# Edits to a minibinder against aconitate hydratase 2

The target is aconitate hydratase 2 from Gammaproteobacteria.

Target sequence: MLADYKQHSAERAEKGIPPKPLTAEQVAQLVKLLQSAVPEEGDLLLQLLTHHVPSGVDDAAKIKAEFLDHIAQQKADSPLITREEAVRLLGTMQGDITYSH

Starting binder sequence: PSLEELIEKARRILRESPNVYLAVRDPKTGVVTWYAFARNDFRGAVRLLRKALRKGYEPTVYNPNIDQ

Co-folded model of the target and the binder:
Amino acid sequence: MLADYKQHSAERAEKGIPPKPLTAEQVAQLVKLLQSAVPEEGDLLLQLLTHHVPSGVDDAAKIKAEFLDHIAQQKADSPLITREEAVRLLGTMQGDITYSH
Amino acid sequence: PSLEELIEKARRILRESPNVYLAVRDPKTGVVTWYAFARNDFRGAVRLLRKALRKGYEPTVYNPNIDQ
């Protein structure tokens, strides 16, 4: 997934537009990579999880939220994401938008 | 684009599509964050657009094809 994503990102950058958000299938692959004992390109993996999975109602967001919830509850583990960070990222997906911005 | 133009684009997209996608760019870092809103959460999309502009961020509104 990362090699294809990098090419996609480069092609979009040539047009001056952002890379597309990750699909549910791509997020499923991403969370598997994040759980690897020695993940390569950990900064890129975290950037994709944090910014390129749309927060909201789609299936990709559901997979991200379930993964973060499992880390927060110590049902899953990643060398790149602490329990505290998982809780913080979950907050940005669900409860951070209010009427008084 | 103005807040009103962004809201109208989101409204048009949600009449034709079940979701609208917002890419919010931080001009200081260039980092883009993606958000998705269903038709029944149009108010959520408006809130994010308003917040992003107030904070000096650069939102862009896309239909689900996201310019392919």

All structures and binding outcomes here are computed, not measured.

## Candidate 1: Y21G + A23L + R47Y

What follows from two edits in the binder's first strand and one in its second helix?

Prediction: Binding is greatly reduced. Binder Y21 lies against target P21 and P54 in the starting design, while A23 and R47 make no lasting contact. The candidate has no reliable pose. Losing the aromatic ring may matter, but the edits cannot be separated. The starting design remains the running best.

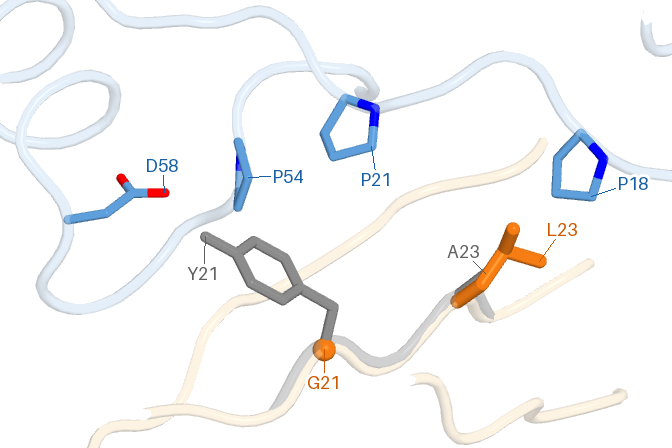
Y21G + A23L overlaid on the earlier pose near target P18, P21, P54 and D58, with old side chains gray, new ones orange and target residues blue. In every panel, a dashed line is a polar contact in that particular model; the text counts only contacts that most of the models share.

## Candidate 2: T33Y + R54H + I66E

How does the binder respond to edits in its second strand, second helix and tail?

Prediction: Affinity is lower. Before the edits, binder T33 hydrogen-bonds to target H51, I66 touches target R12 and K20, and R54 has no steady partner. The candidate cannot be placed with confidence. Added bulk at 33 or charge at 66 could be responsible, and all the edits are dropped.

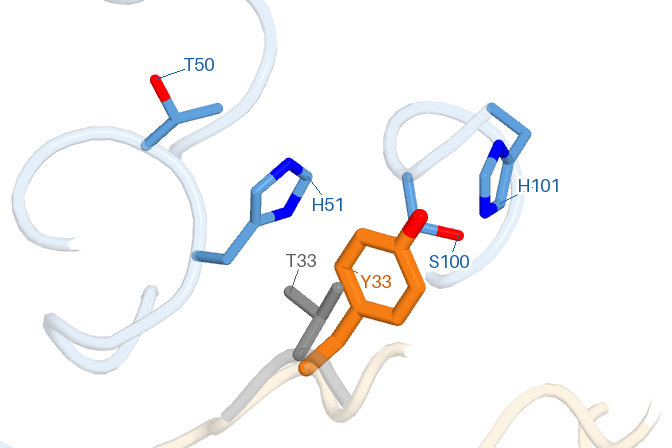
T33Y beside target T50, H51, S100 and H101.

## Candidate 3: L22A + I66P

What happens with alanine in the first strand and proline in the tail?

Prediction: The pair diminishes binding, leaving the pose uncertain. Binder I66 normally rests on target K20 and hydrogen-bonds through its backbone to R12, an arrangement that a rigid proline might distort. Binder L22 has no stable target contact but could support the fold. Neither edit is kept.

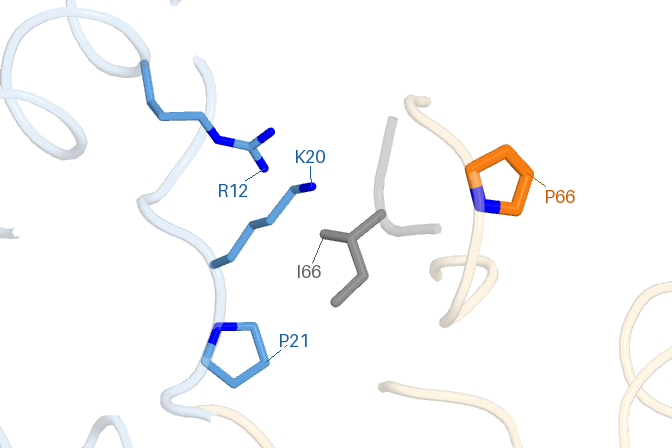
I66P overlaid on the earlier pose near target R12, K20 and P21.

## Candidate 4: V31I + A36L + Q68M

What is the effect of hydrophobic edits in the second strand and at the C-terminus?

Prediction: Binding is improved. Binder I31 keeps valine's contact with target H51. L36 trades alanine's backbone hydrogen bond with target S55 for packing against P54. M68 moves the terminal backbone bond from target R12 to K20 and nestles against K20 and P21.

Binder Y21 loses target P54, and binder W34 loses its bond with target S55. Nonpolar contact with the proline rings plausibly compensates, though no single edit can be credited. This becomes the running best.

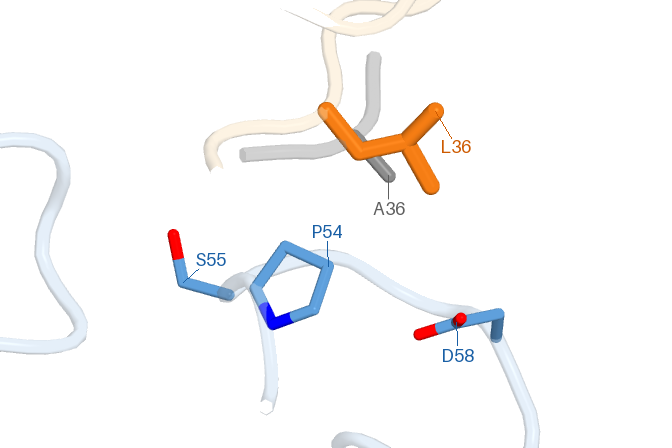
A36L beside target P54, S55 and D58.

## Candidate 5: T33N + M68Q

How do amide side chains fare in the second strand and at the C-terminus?

Prediction: Affinity is much lower, and no dependable pose emerges. The edits replace binder T33, which bonds to and presses against target H51, and M68, which sits on target K20 and P21. Both new residues offer less nonpolar surface, a possible cause. The running best stands.

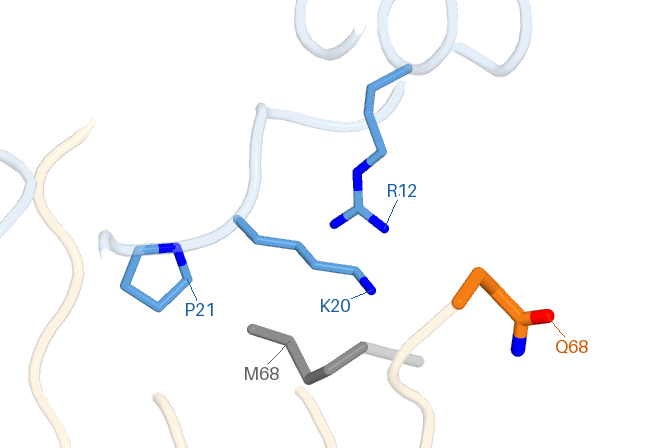
M68Q overlaid on the earlier pose near target R12, K20 and P21.

## Candidate 6: K51E + K55R

What comes of replacing two lysines in the second helix?

Prediction: Together the edits boost binding. Binder E51 touches target I97 just as lysine does. R55 hydrogen-bonds to target Y99 and lies against it, whereas K55 has no steady partner. Binder Y57 also gains contact with target I97. Arginine's flat guanidinium group suits an aromatic neighbor and may explain the gain, but it is not tested alone. Both edits join the running best.

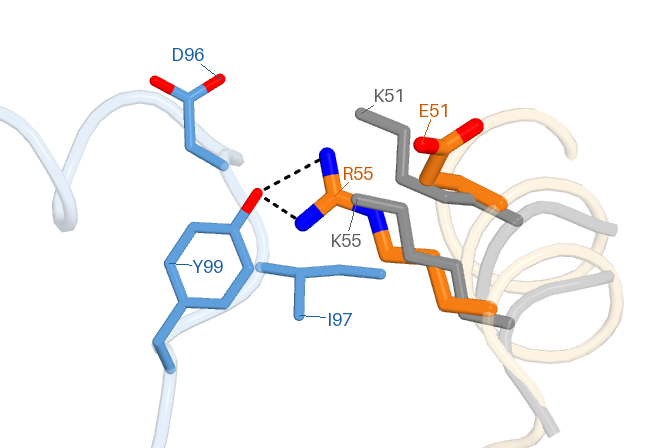
K51E + K55R beside target D96, I97 and Y99.

## Candidate 7: L36R

What does a positive charge at position 36 in the second strand do?

Prediction: Affinity is higher. Binder R36 preserves leucine's packing against target P54, hydrogen-bonds to the backbone of P54 and S55, and forms a salt bridge with D58. Arginine appears to suit this loop because its hydrocarbon stem covers the proline while its charged tip reaches the oxygens beyond. The edit is carried forward.

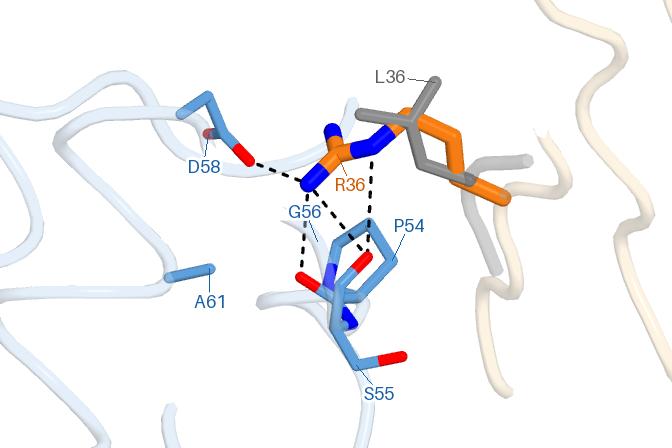
L36R beside target P54, S55, G56, D58 and A61.

## Candidate 8: T33R + A52V

How does the design fare with larger side chains in the second strand and second helix?

Prediction: Binding is sharply reduced, with no trustworthy pose. In the running best, binder T33 fits against target H51, and A52 only grazes target I97. Arginine may be too long for the threonine's site, or valine may crowd the helix. Both are discarded.

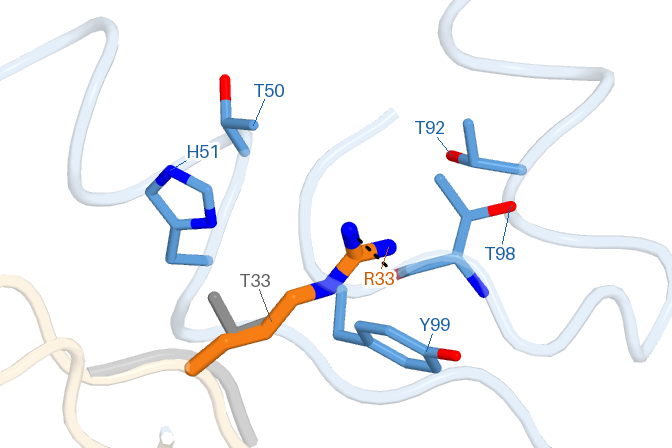
T33R beside target T50, H51, T92, T98 and Y99.

## Candidate 9: W34R + M68H

What results from arginine in the second strand and histidine at the C-terminus?

Prediction: The edits greatly diminish binding, and the pose is unresolved. Binder W34 ordinarily contacts target P18, P21, H52 and P54 and hydrogen-bonds to the backbone of P19 and H51. Binder M68 touches target K20 and P21. Losing tryptophan's broad ring is the likelier cause, although the pairing leaves that unproven. The running best is retained.

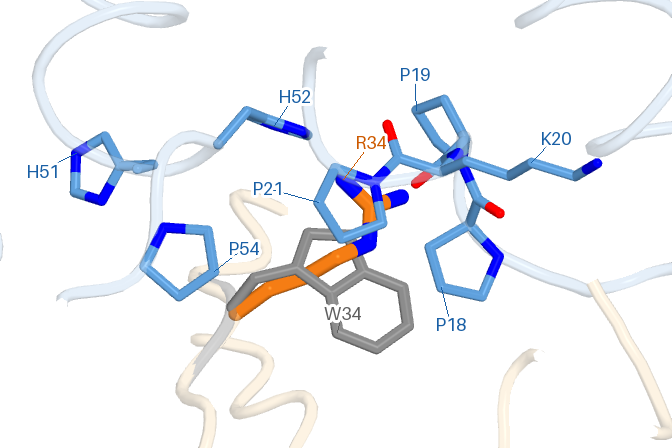
W34R overlaid on the earlier pose near target P18, P19, K20, P21, H51, H52 and P54.

## Candidate 10: R36A

What happens when position 36 returns to its starting residue?

Prediction: Affinity is far lower. Binder A36 only brushes the target loop from P54 to D58, without arginine's packing, hydrogen bonds or salt bridge. Binder Y21 picks up target P54 and D58, and binder W34 reaches target K20, but these contacts apparently cannot compensate. R36 stays.

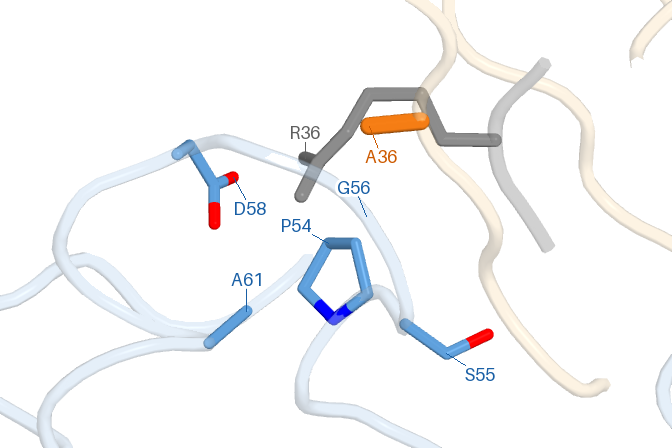
R36A beside target P54, S55, G56, D58 and A61.

## Candidate 11: T33N

How does asparagine at position 33 behave as the only edit?

Prediction: Binding is strongly reduced. Binder N33 still bonds to and touches target H51, so its own contacts do not explain the drop. Its neighbors change: binder W34 loses target H52 and switches its backbone bond from H51 to S55, while binder Y35 exchanges its bond to target T98 for contact with S55. Binder Y21 regains target P54.

Threonine's beta branch favors an extended backbone and may hold the strand in place. T33 is kept.

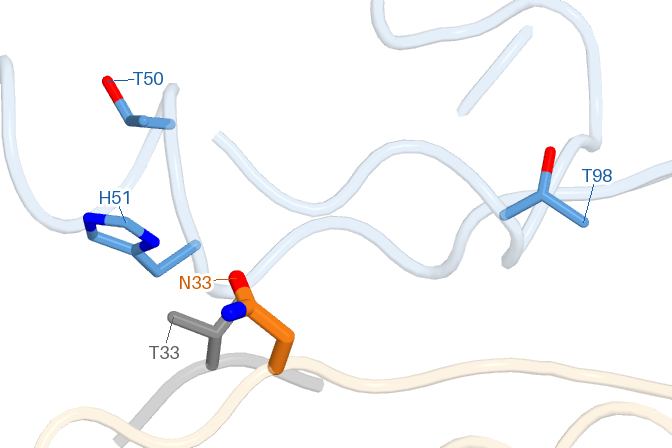
T33N beside target T50, H51 and T98.

## Candidate 12: W34D

What is the effect of aspartate at position 34 in the second strand?

Prediction: This edit greatly diminishes binding and leaves no credible pose. A short, charged side chain is unlikely to replace binder W34 across target P18, P21, H52 and P54, and it cannot donate tryptophan's hydrogen bond to the P19 backbone. Along with W34R, this suggests that the site favors a large aromatic ring. W34 remains.

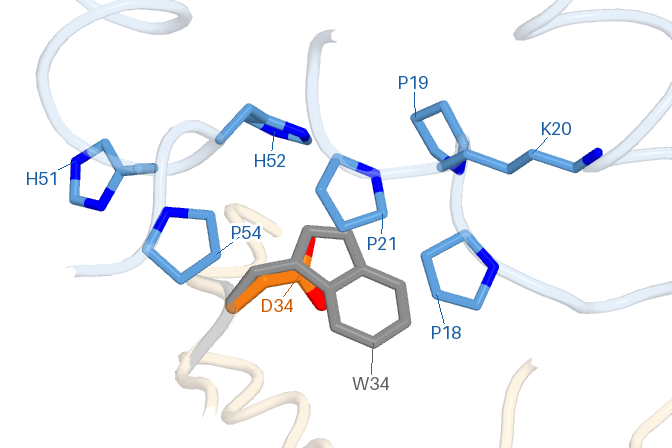
W34D overlaid on the earlier pose near target P18, P19, K20, P21, H51, H52 and P54.

## Candidate 13: T33N + R36A + L48N

What happens when two earlier strand edits are combined with one in the second helix?

Prediction: Affinity is much lower, and the pose shifts. Binder N33 keeps only its hydrogen bond to target H51. A36 replaces arginine's contacts with backbone bonds to target S55 and V57. N48 touches target D96 and I97 and bonds to the I97 backbone, whereas leucine merely skims target G95.

Binder W34 loses its bonds to target P19 and H51, and binder Y21 moves from target P21 to P54 and D58. Each strand edit is unfavorable alone, so the effect of L48N is unknown. None is adopted.

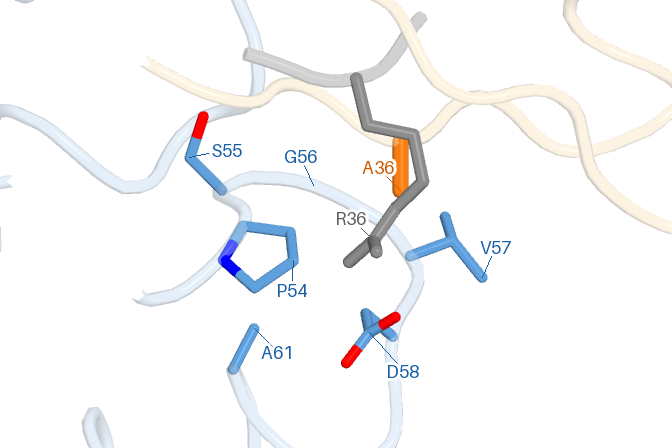
R36A beside target P54, S55, G56, V57, D58 and A61.

## Candidate 14: R36T + Y57D

How do smaller residues perform in the second strand and the loop after the second helix?

Prediction: Binding is heavily reduced. Binder T36 still meets target P54 but lacks arginine's hydrogen bonds and salt bridge. D57 gives up tyrosine's contact with target I97. The bonds from binder Y35 to target T98 and binder R55 to target Y99 also disappear, although binder W34 gains target K20. Either edit could contribute, and the running best holds.

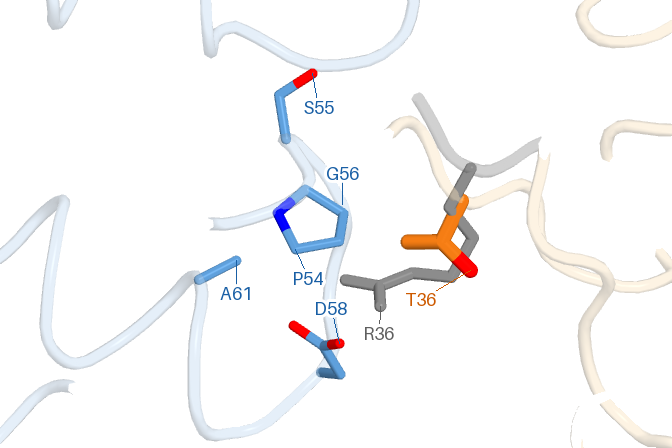
R36T beside target P54, S55, G56, D58 and A61.

## Candidate 15: R36S

What does serine do at position 36?

Prediction: Affinity is far lower. Binder S36 hydrogen-bonds to target D58 and the S55 backbone, binder Y21 also bonds to target D58, and binder Y35 touches target D96. However, arginine's salt bridge and packing against target P54 are gone. Hydrogen bonds alone seem insufficient here, so R36 is retained.

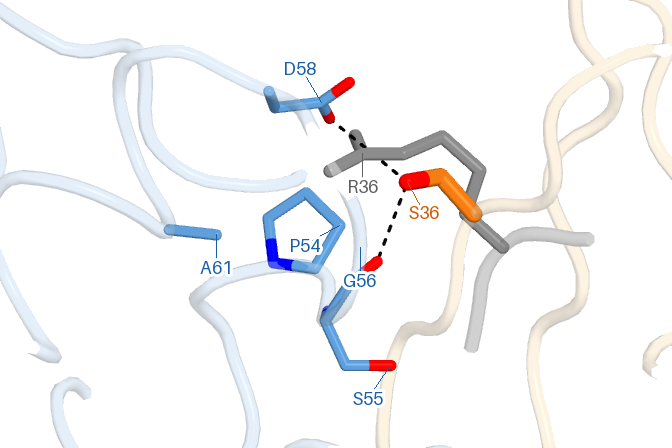
R36S beside target P54, S55, G56, D58 and A61.

## Candidate 16: D26Y

What follows from tyrosine at position 26 in the first strand?

Prediction: Binding is essentially unchanged. Binder D26 touches and hydrogen-bonds to target S100, whereas Y26 leans on target H101, which binder I31 now also reaches. Trading a polar contact for packing at the end of the target chain seems roughly even. The running best keeps D26.

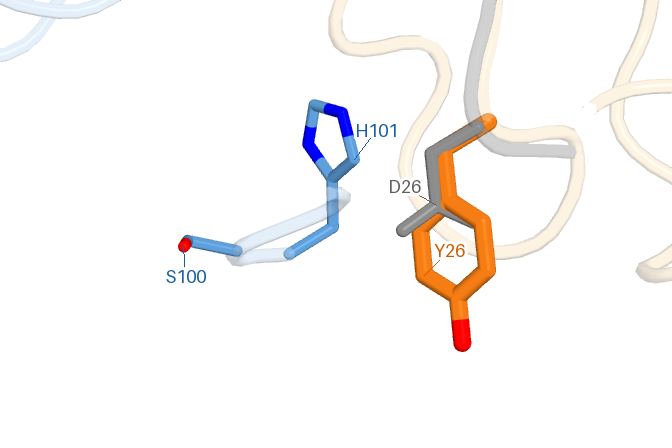
D26Y beside target S100 and H101.

## Candidate 17: D67T

How does threonine fare at position 67 in the tail?

Prediction: The edit boosts binding. Binder D67 scarcely reaches target R12, while T67 settles against target P21, a nonpolar ring that probably suits threonine better than a carboxylate. Binder I66 gains a backbone bond to target R12 and contact with I17. Binder V32 loses target P18 and binder M68 loses target P21, so the benefit may come from a rearranged tail. This becomes the running best.

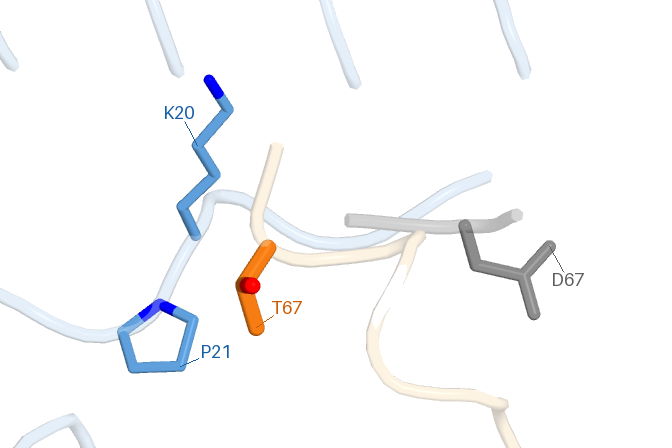
D67T beside target K20 and P21, with the previous binder overlaid on the new pose.

## The final design: V31I + A36R + K51E + K55R + D67T + Q68M

Candidate 17 is the overall best, with a confidently modelled interface and much higher predicted affinity than the starting design.

Final binder sequence: PSLEELIEKARRILRESPNVYLAVRDPKTGIVTWYRFARNDFRGAVRLLREALRRGYEPTVYNPNITM

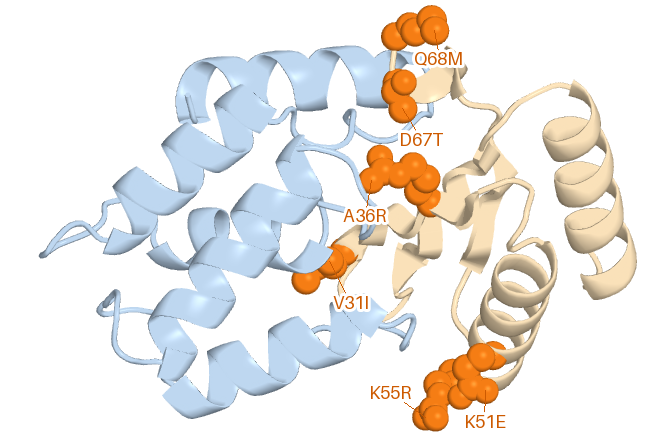
The whole final complex, with the target pale blue, the binder pale orange and side chains that differ from the start as orange spheres.

## What this target wants from a binder

The predictions favor an interface carried by the binder's second strand. Position 34 suits tryptophan, spanning target P18, P21, H52 and P54. Position 33 suits threonine, whose compact, branched side chain bonds to target H51. Position 36 suits arginine, which combines packing on target P54 with backbone hydrogen bonds and a salt bridge to D58.

In the tail, the predictions favor neutral threonine over aspartate at 67, against target P21. Other choices have support only from combined edits: Y21 on target P21, I31 on target Q47 and H51, R55 and Y57 on target Y99, and I66 and M68 near target R12, I17 and K20.

The predictions argue against charged residues at 34, short side chains at 36 and asparagine at 33. Bulky residues at 33 also look unpromising, though they appear only alongside other edits.